Nanobody edits against the Flavobacteriales ribonuclease P protein

The binder covers a surface of the ribonuclease P protein component where helices lie against a β-sheet, with lysines and arginines scattered around exposed hydrophobic side chains.

Target sequence: MSATFGKDEKLKSRKAIERLFTDSRSYSVYPLRIVYRVSEQEKNQFAVSVSKKRFKLAVDRNKMKRRIREAYRLNKTLLDNSPLRYEMMVIYLSKDKNSFLEIEKAMQVILKKLVSVSNAH

Starting nanobody: EVQLVESGGGLVQPGGSLRLSCAASGYIFSLASMSWVRQAPGKGLEWIGRIDDEGQKDYNPSLKSLVTISRDNSKNTLYLQMNSLRAEDTATYYCARSIDVYWDGNEPTIIWGQGTTVTVSS

Co-folded model of the target and the binder:
């Protein structure tokens, strides 16, 4: 499986984002929180949010978004262990510029959690 | 369907206090930022303040000493406490839901309530 993050894997519509805020679950592993639901399109779609309350400068928000997307891109094959596909948004919870390794460790825990919940029963 | 229903408006004397409520349904209340906005008769919209999903509050500096925003996630309710009311505080008060999400530069739609009217008069 490729470690790419293509355009069809991006969660991009206002309606899709609204669905996450009306019908979803959440789970937090600092500095990340994931909001997720099972995808009706049977494909994984991923979005990142870094709010202005974390960083006032857009350059800093974009830097953190890139770190989170890279952590997802490199670890998204963990989701291949689930029969389900997800619409997901990861929200950055820190006011610090956490390192890539810290973010990647949290991402790995989050993705493994999604798989374990889906495989229970 | 997302619905926001404001209540608690009415007639109040100058110097009085009033608490407005905003009952929310149709979405996960605890995940969204909530705001209060008002519109005095014949005037434009005036932002009062907001409270985010973590309880952090931001206020319009000109109103900060007069208002307190709070939320009760167990009741899906947003509150606006107003004190020391003046005739100029006569307005229709609206709550709004916003989601602080950026994807490809787009922002989610802001959802508005229908408003509740506050009249400050002797």
């Amino acid at each position: 499986m490729s470690a790419t993050f293509g355009k069809d894997e991006k969660l991009k519509s206002r309606k899709a984002i609204e669905r996450l805020f009306t019908d979803s679950r959440s789970y937090s592993v600092y500095p990340l929180r994931i909001v997720y639901r099972v995808s009706e399109q049977e494909k994984n779609q991923f979005a990142v949010s870094v709010s202005k309350k974390r960083f006032k400068l857009a350059v800093d928000r974009n830097k953190m978004k890139r770190r989170i997307r890279e952590a997802y891109r490199l670890n998204k094959t963990l989701l291949d262990n689930s029969p389900l596909r997800y619409e997901m948004m990861v929200i950055y919870l820190s006011k610090d510029k956490n390192s890539f390794l810290e973010i990647e460790k949290a991402m790995q825990v989050i993705l493994k959690k999604l798989v374990s919940v889906s495989n229970a029963h | 369907e997302v619905q926001l229903v404001e209540s608690g408006g009415g007639l109040v004397q100058p110097g009085g206090s009033l608490r407005l409520s905003c009952a929310a349904s149709g979405y996960i209340f605890s995940l969204a930022s909530m705001s209060w906005v008002r519109q005095a008769p014949g005037k434009g919209l005036e932002w009062i303040g907001r409270i985010d999903d973590e309880g952090q509050k931001d206020y319009n500096p000109s109103l900060k000493s007069l208002v307190t925003i709070s939320r009760d996630n167990s009741k899906n309710t947003l509150y606006l406490q107003m004190n020391s009311l003046r005739a100029e505080d006569t307005a229709t008060y609206y709550c709004a839901r916003s989601i602080d999400v950026y994807w490809d530069g787009n922002e989610p739609t802001i959802i508005w309530g229908q408003g509740t009217t506050v009249t400050v008069s002797s």

The structures and all effects on binding are a prediction model's presumably reasonable guesses, and none has been measured. Numbering runs sequentially along each chain, without an antibody scheme.

Initially, binder I28, L31 and I99 gather around target F21, while binder D53, E54 and R97 form salt bridges with target R33, R54 and E18, respectively. Each variant is made from and compared with the incumbent, the best design so far.

1. L31→V in CDR1 is predicted to weaken binding. The leucine rests against target F21 and V35, whereas the valine variant cannot be placed reliably. Valine is also hydrophobic, but it is shorter and may not reach across this patch. L31 stays.

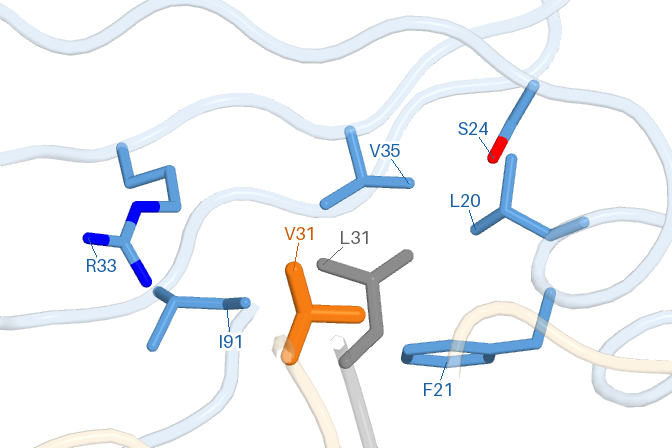
L31→V, with the old side chain in gray, the new one in orange and target residues, including F21 and V35, in blue. The close-ups each come from a single predicted structure, whose polar contacts are dashed; the discussion ignores those that don't recur across predictions.

2. G26→R, also in CDR1, is predicted to impair binding. The glycine only grazes target T22, and the variant's binding geometry is uncertain. The loop may need glycine's backbone freedom, though the contacts alone do not explain the loss.

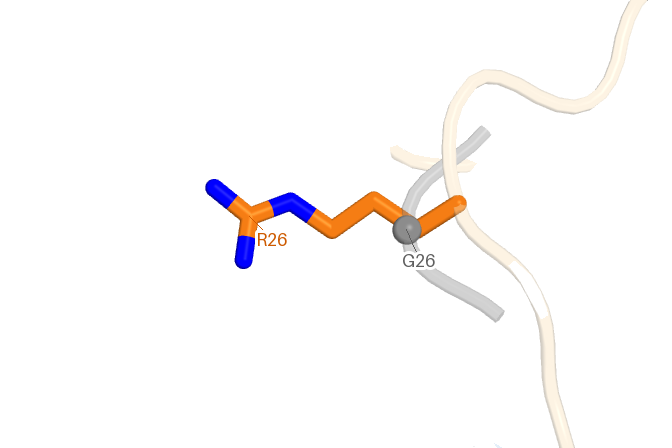
G26→R laid onto the incumbent's pose, with no target residue close enough to draw.

3. With D100→L in CDR3, binding is predicted to diminish. The aspartate hydrogen-bonds to target S49 through its backbone, which leucine could in principle also do. No dependable pose emerges, but losing a negative charge beside so basic a surface is a plausible cost.

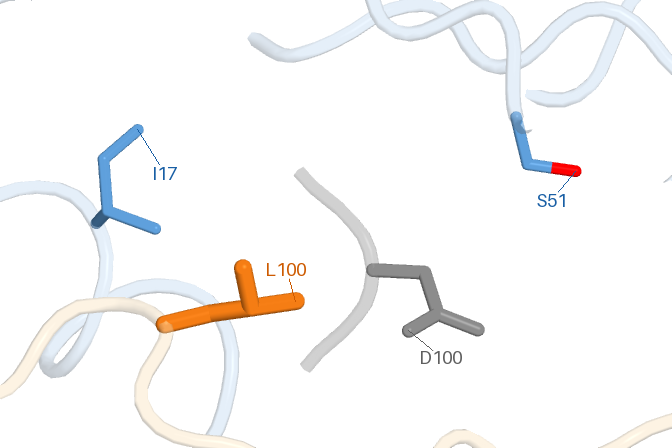
D100→L overlaid on the incumbent's pose, with target I17 and S51.

4. D53→K + R97→K + Y102→F together are predicted to weaken binding. In the incumbent, binder D53 in CDR2 pairs with target R33, binder R97 pairs with target E18, and binder Y102 skims target V50, K65 and their neighbors. The new contacts are unresolved. A lysine facing target R33 could be repelled, but no single edit can be blamed.

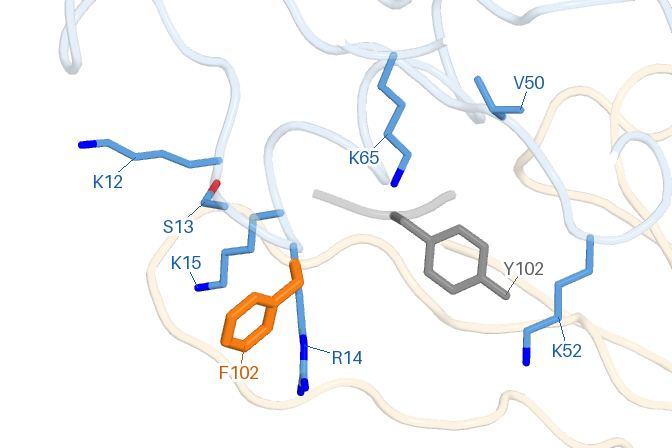
Y102→F on the incumbent's pose, with target residues including V50, K52 and K65.

5. R97→H, at the base of CDR3, is predicted to impair binding. Arginine forms a salt bridge with target E18, while the histidine variant has no trustworthy placement. Being shorter and mostly neutral, histidine is probably a poor partner for that glutamate.

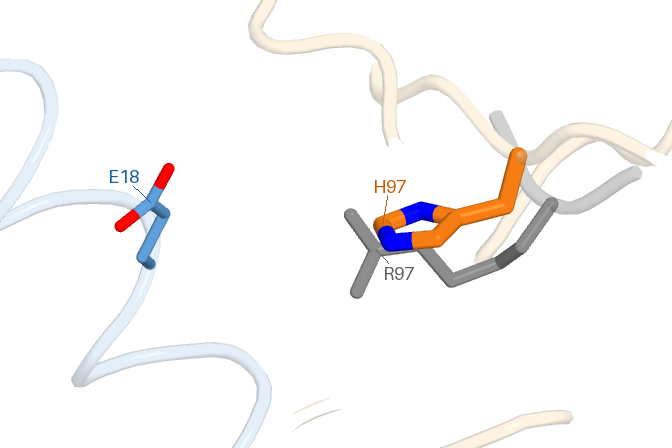
R97→H beside target E18.

6. T109→Y in CDR3 is predicted to diminish binding. The threonine makes only glancing contact with target R14, and where the tyrosine would sit is unclear. So marginal a contact offers little explanation.

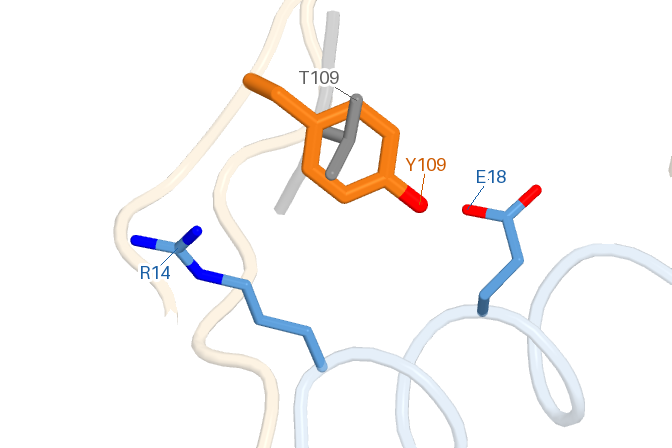
T109→Y superimposed on the incumbent's pose, near target R14 and E18.

7. L31→T is predicted to weaken binding. The leucine that covers target F21 and V35 gives way to a shorter, more polar residue, and the complex is no longer modelled with confidence. Taken with valine, this suggests that the patch prefers leucine's reach to a small β-branched side chain.

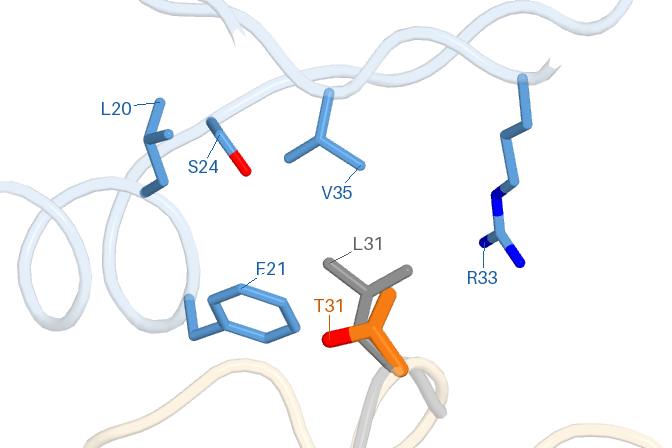
L31→T on the incumbent's pose, with target L20, F21, S24, R33 and V35.

8. For R97→I, the prediction is impaired binding. Although the variant's pose is uncertain, isoleucine has no charge with which to replace the salt bridge to target E18. As with histidine, the likely lesson is that this position needs a long, positive side chain.

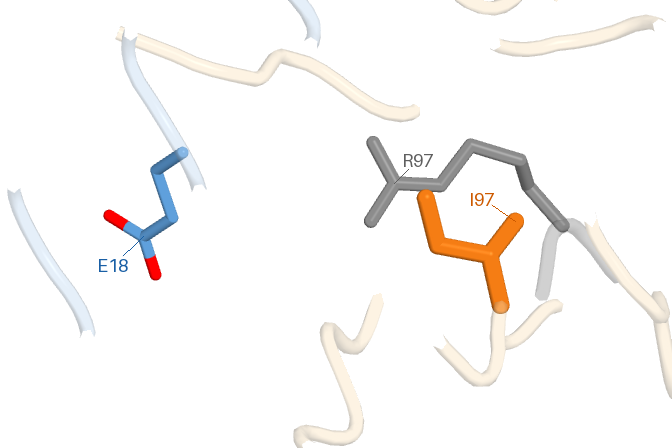
R97→I with target E18.

9. R97→K + Y102→Q + E107→Y, all in CDR3, are predicted to diminish binding. They shorten the partner of target E18, replace the ring near target K65 with an amide, and remove an acid whose backbone hydrogen-bonds to target R14. No reliable structure results, and the effects cannot be separated. The starting design remains the incumbent.

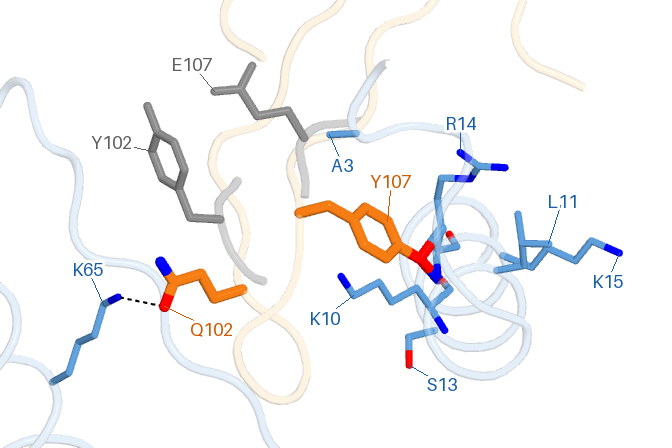
Y102→Q and E107→Y, with target residues including S13, R14, K15 and K65.

10. Y102→D is predicted to strengthen binding. Where tyrosine only brushes the surface, aspartate forms salt bridges with target R61 and K65, and its backbone hydrogen-bonds to target S49, V50 and K65. Nearby, binder D104 gains a salt bridge to target R69, and binder V101 and W103 settle against target S49 and M89, respectively, although binder D100 loses its bond to S49. A compact acid appears to suit the row of positive charges on this helix. The edit is carried forward.

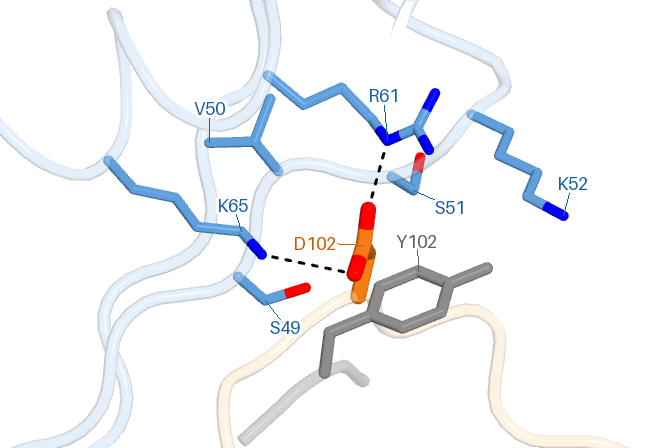
Y102→D among target S49, V50, S51, K52, R61 and K65.

11. G26→L is predicted to weaken binding severely. Glycine again has little contact with target T22, and the variant finds no convincing pose. Since both a charged and a hydrophobic replacement fare badly, a need for flexibility or small size in CDR1 seems likely.

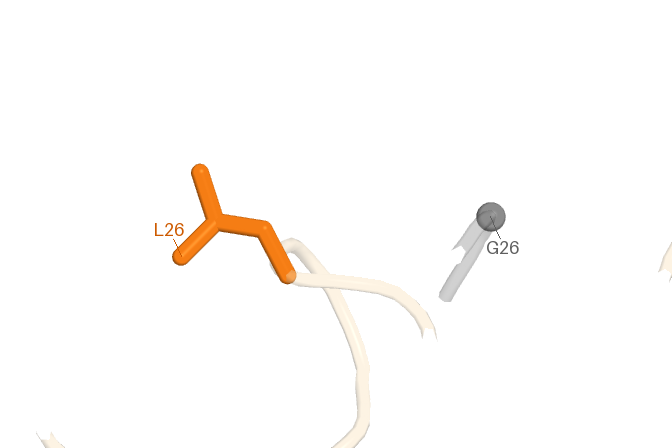
G26→L laid onto the incumbent's pose, with no target residue within drawing range.

12. With D100→Y, binding is predicted to diminish sharply. The aspartate now lies just within reach of target S49, S51 and K53, while the tyrosine cannot be located with confidence. Those light contacts hardly explain so large a loss. As with leucine, added bulk or lost charge may be responsible.

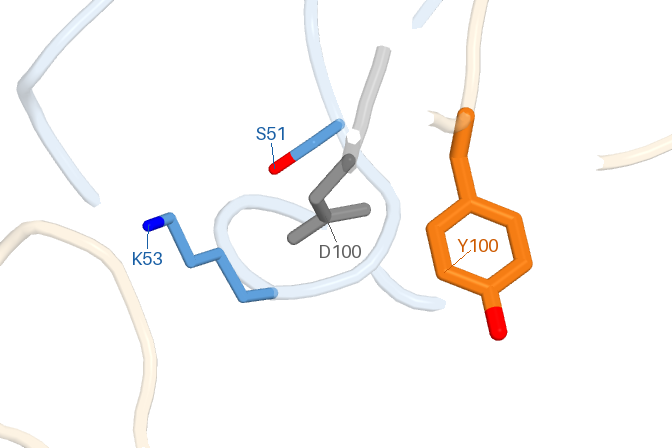
D100→Y overlaid on the incumbent's pose, beside target S51 and K53.

13. N106→Y in CDR3 is predicted to leave binding about the same. Tyrosine keeps asparagine's contact with target R14, adds packing against I17 and hydrogen-bonds to E18. However, the backbone bonds from binder D102 to target V50 and from binder E107 to target R14 disappear, as does binder P108's contact with target I17. Gains and losses seem to cancel, and N106 is retained.

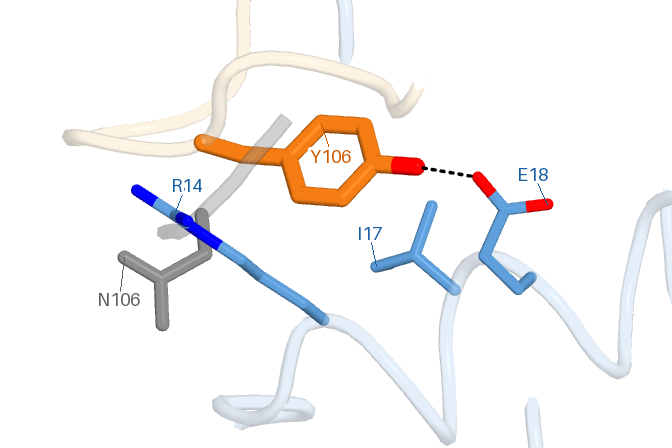
N106→Y with target R14, I17 and E18.

14. Y27→G in CDR1 is predicted to improve binding. The tyrosine scarcely meets target F21 and T22, whereas glycine makes a backbone-to-backbone hydrogen bond with T22. Binder V2, V101 and W103 gain contacts with target T22, I91 and R14, respectively, while binder I28 lets go of target F21 and T22. Glycine may allow the loop to sit differently against the end of the helix. This variant becomes the incumbent.

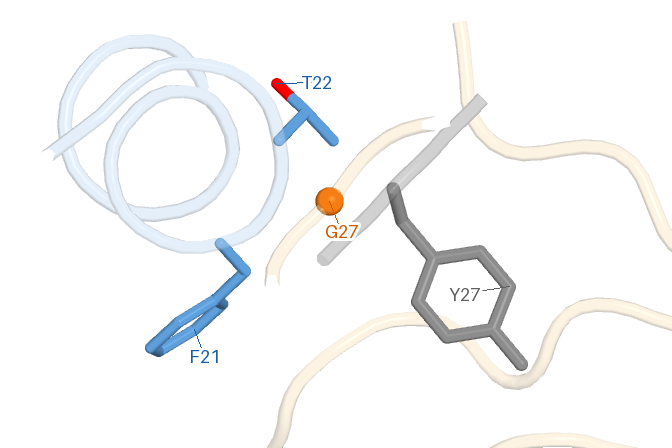
Y27→G next to target F21 and T22.

15. G27→Y + W103→V + T109→K are predicted to boost binding. With tyrosine restored, position 27 loses its backbone bond, and binder I28 regains its hold on target F21 and T22. In CDR3, the tryptophan lies against target R14 and I17, while the smaller valine meets I17, S49 and M89, perhaps fitting the sheet more snugly. The lysine gives up threonine's hydrogen bonds to target E18 and only skirts R14 and E18. Binder V2, V101 and P108 also lose some packing. All three edits are carried forward, with none earning separate credit.

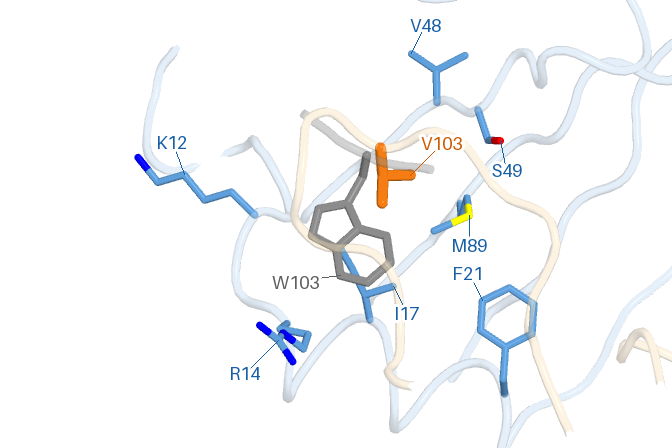
W103→V amid target residues including R14, I17, S49 and M89.

16. I99→W in CDR3 is predicted to impair binding. Both side chains lean on target F21, but in the variant binder V101 loses target M89 and binder D100 comes against target K53. The large indole may nudge the loop away from its hydrophobic seat. I99 stays.

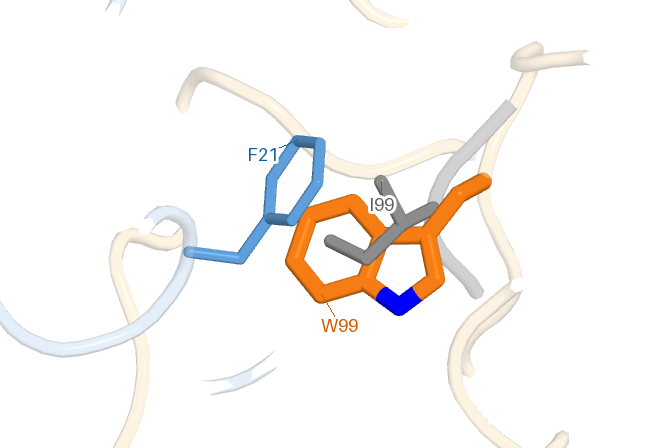
I99→W beside target F21.

17. K109→H makes no appreciable difference to predicted binding. Histidine rests against target R14, which lysine only grazes, and binder N106 gains contact with target S13. Meanwhile binder V101 loses target M89, possibly offsetting those gains. The incumbent keeps K109.

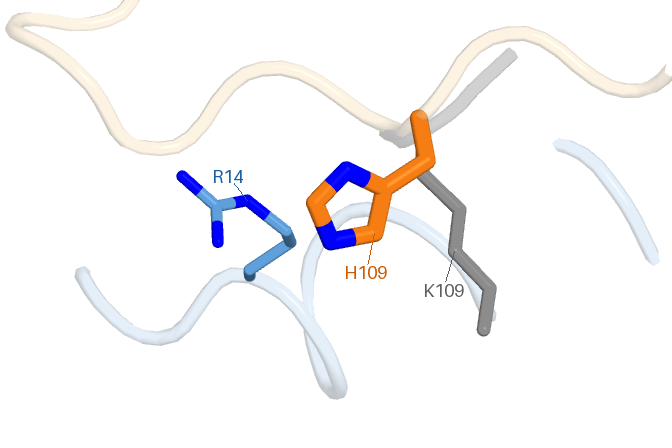
K109→H with target R14.

18. Y27→F + E54→R + K109→E are predicted to weaken binding greatly. Binder E54 in CDR2 forms salt bridges with target K53 and R54. Its arginine replacement touches target L93 and hydrogen-bonds to that residue's backbone, but puts a positive charge close to target R54. Binder D52 and D53 also lose their bridges to target K53, and binder V103 leaves target S49. The phenylalanine lies against target T22, and the new glutamate remains peripheral. Charge reversal in CDR2 is the likeliest cause, though it is not tested alone.

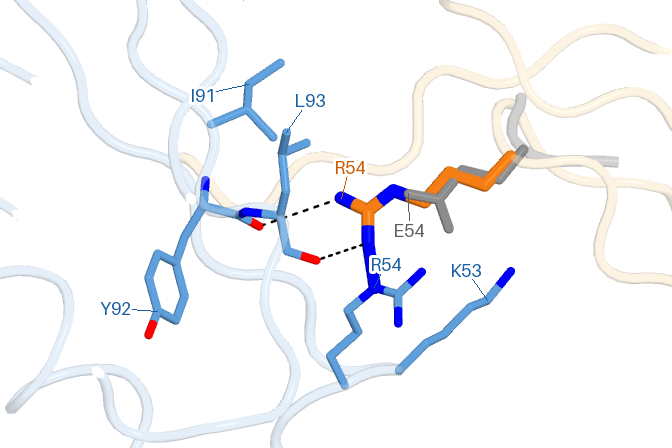
Binder E54→R with target K53, R54, I91, Y92 and L93.

The best design overall is variant 15, which differs from the start by Y102→D + W103→V + T109→K. It is predicted to bind far more strongly than the start, with moderate confidence in the modelled interface.

Final sequence: EVQLVESGGGLVQPGGSLRLSCAASGYIFSLASMSWVRQAPGKGLEWIGRIDDEGQKDYNPSLKSLVTISRDNSKNTLYLQMNSLRAEDTATYYCARSIDVDVDGNEPKIIWGQGTTVTVSS

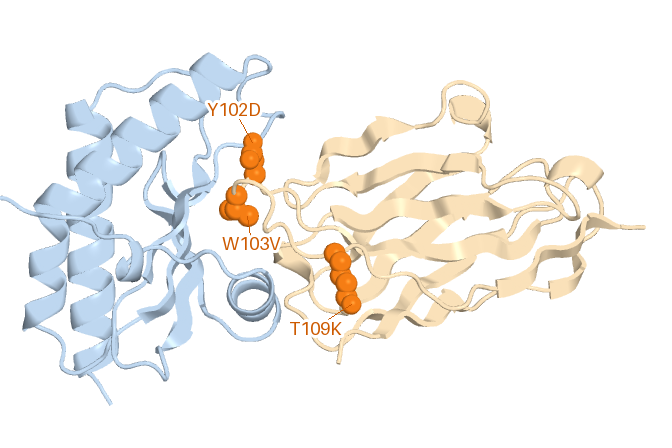
The final complex, with the target in pale blue, the binder in pale orange and side chains that differ from the start as orange spheres.

The predictions favor a binder that meets this target's basic patches with acids. In CDR3, binder D102 and D104 pair with target R61, K65 and R69, and D102 has the support of a single-edit comparison. In CDR2, binder D52, D53 and E54 engage target R33, K53 and R54. The acidic target E18 appears best served by arginine at binder position 97.

For the hydrophobic surface, the predictions favor moderately sized aliphatic side chains: binder I28, L31 and I99 around target F21, and binder V101 and V103 over target M89. Binder position 106 tolerates tyrosine, and 109 accepts lysine or histidine. The binder changes to avoid are large residues at G26 or D100, shorter ones at L31 or R97, tryptophan at 99, tyrosine at 109 and, judging from combined edits, positive charge in the acidic stretch of CDR2.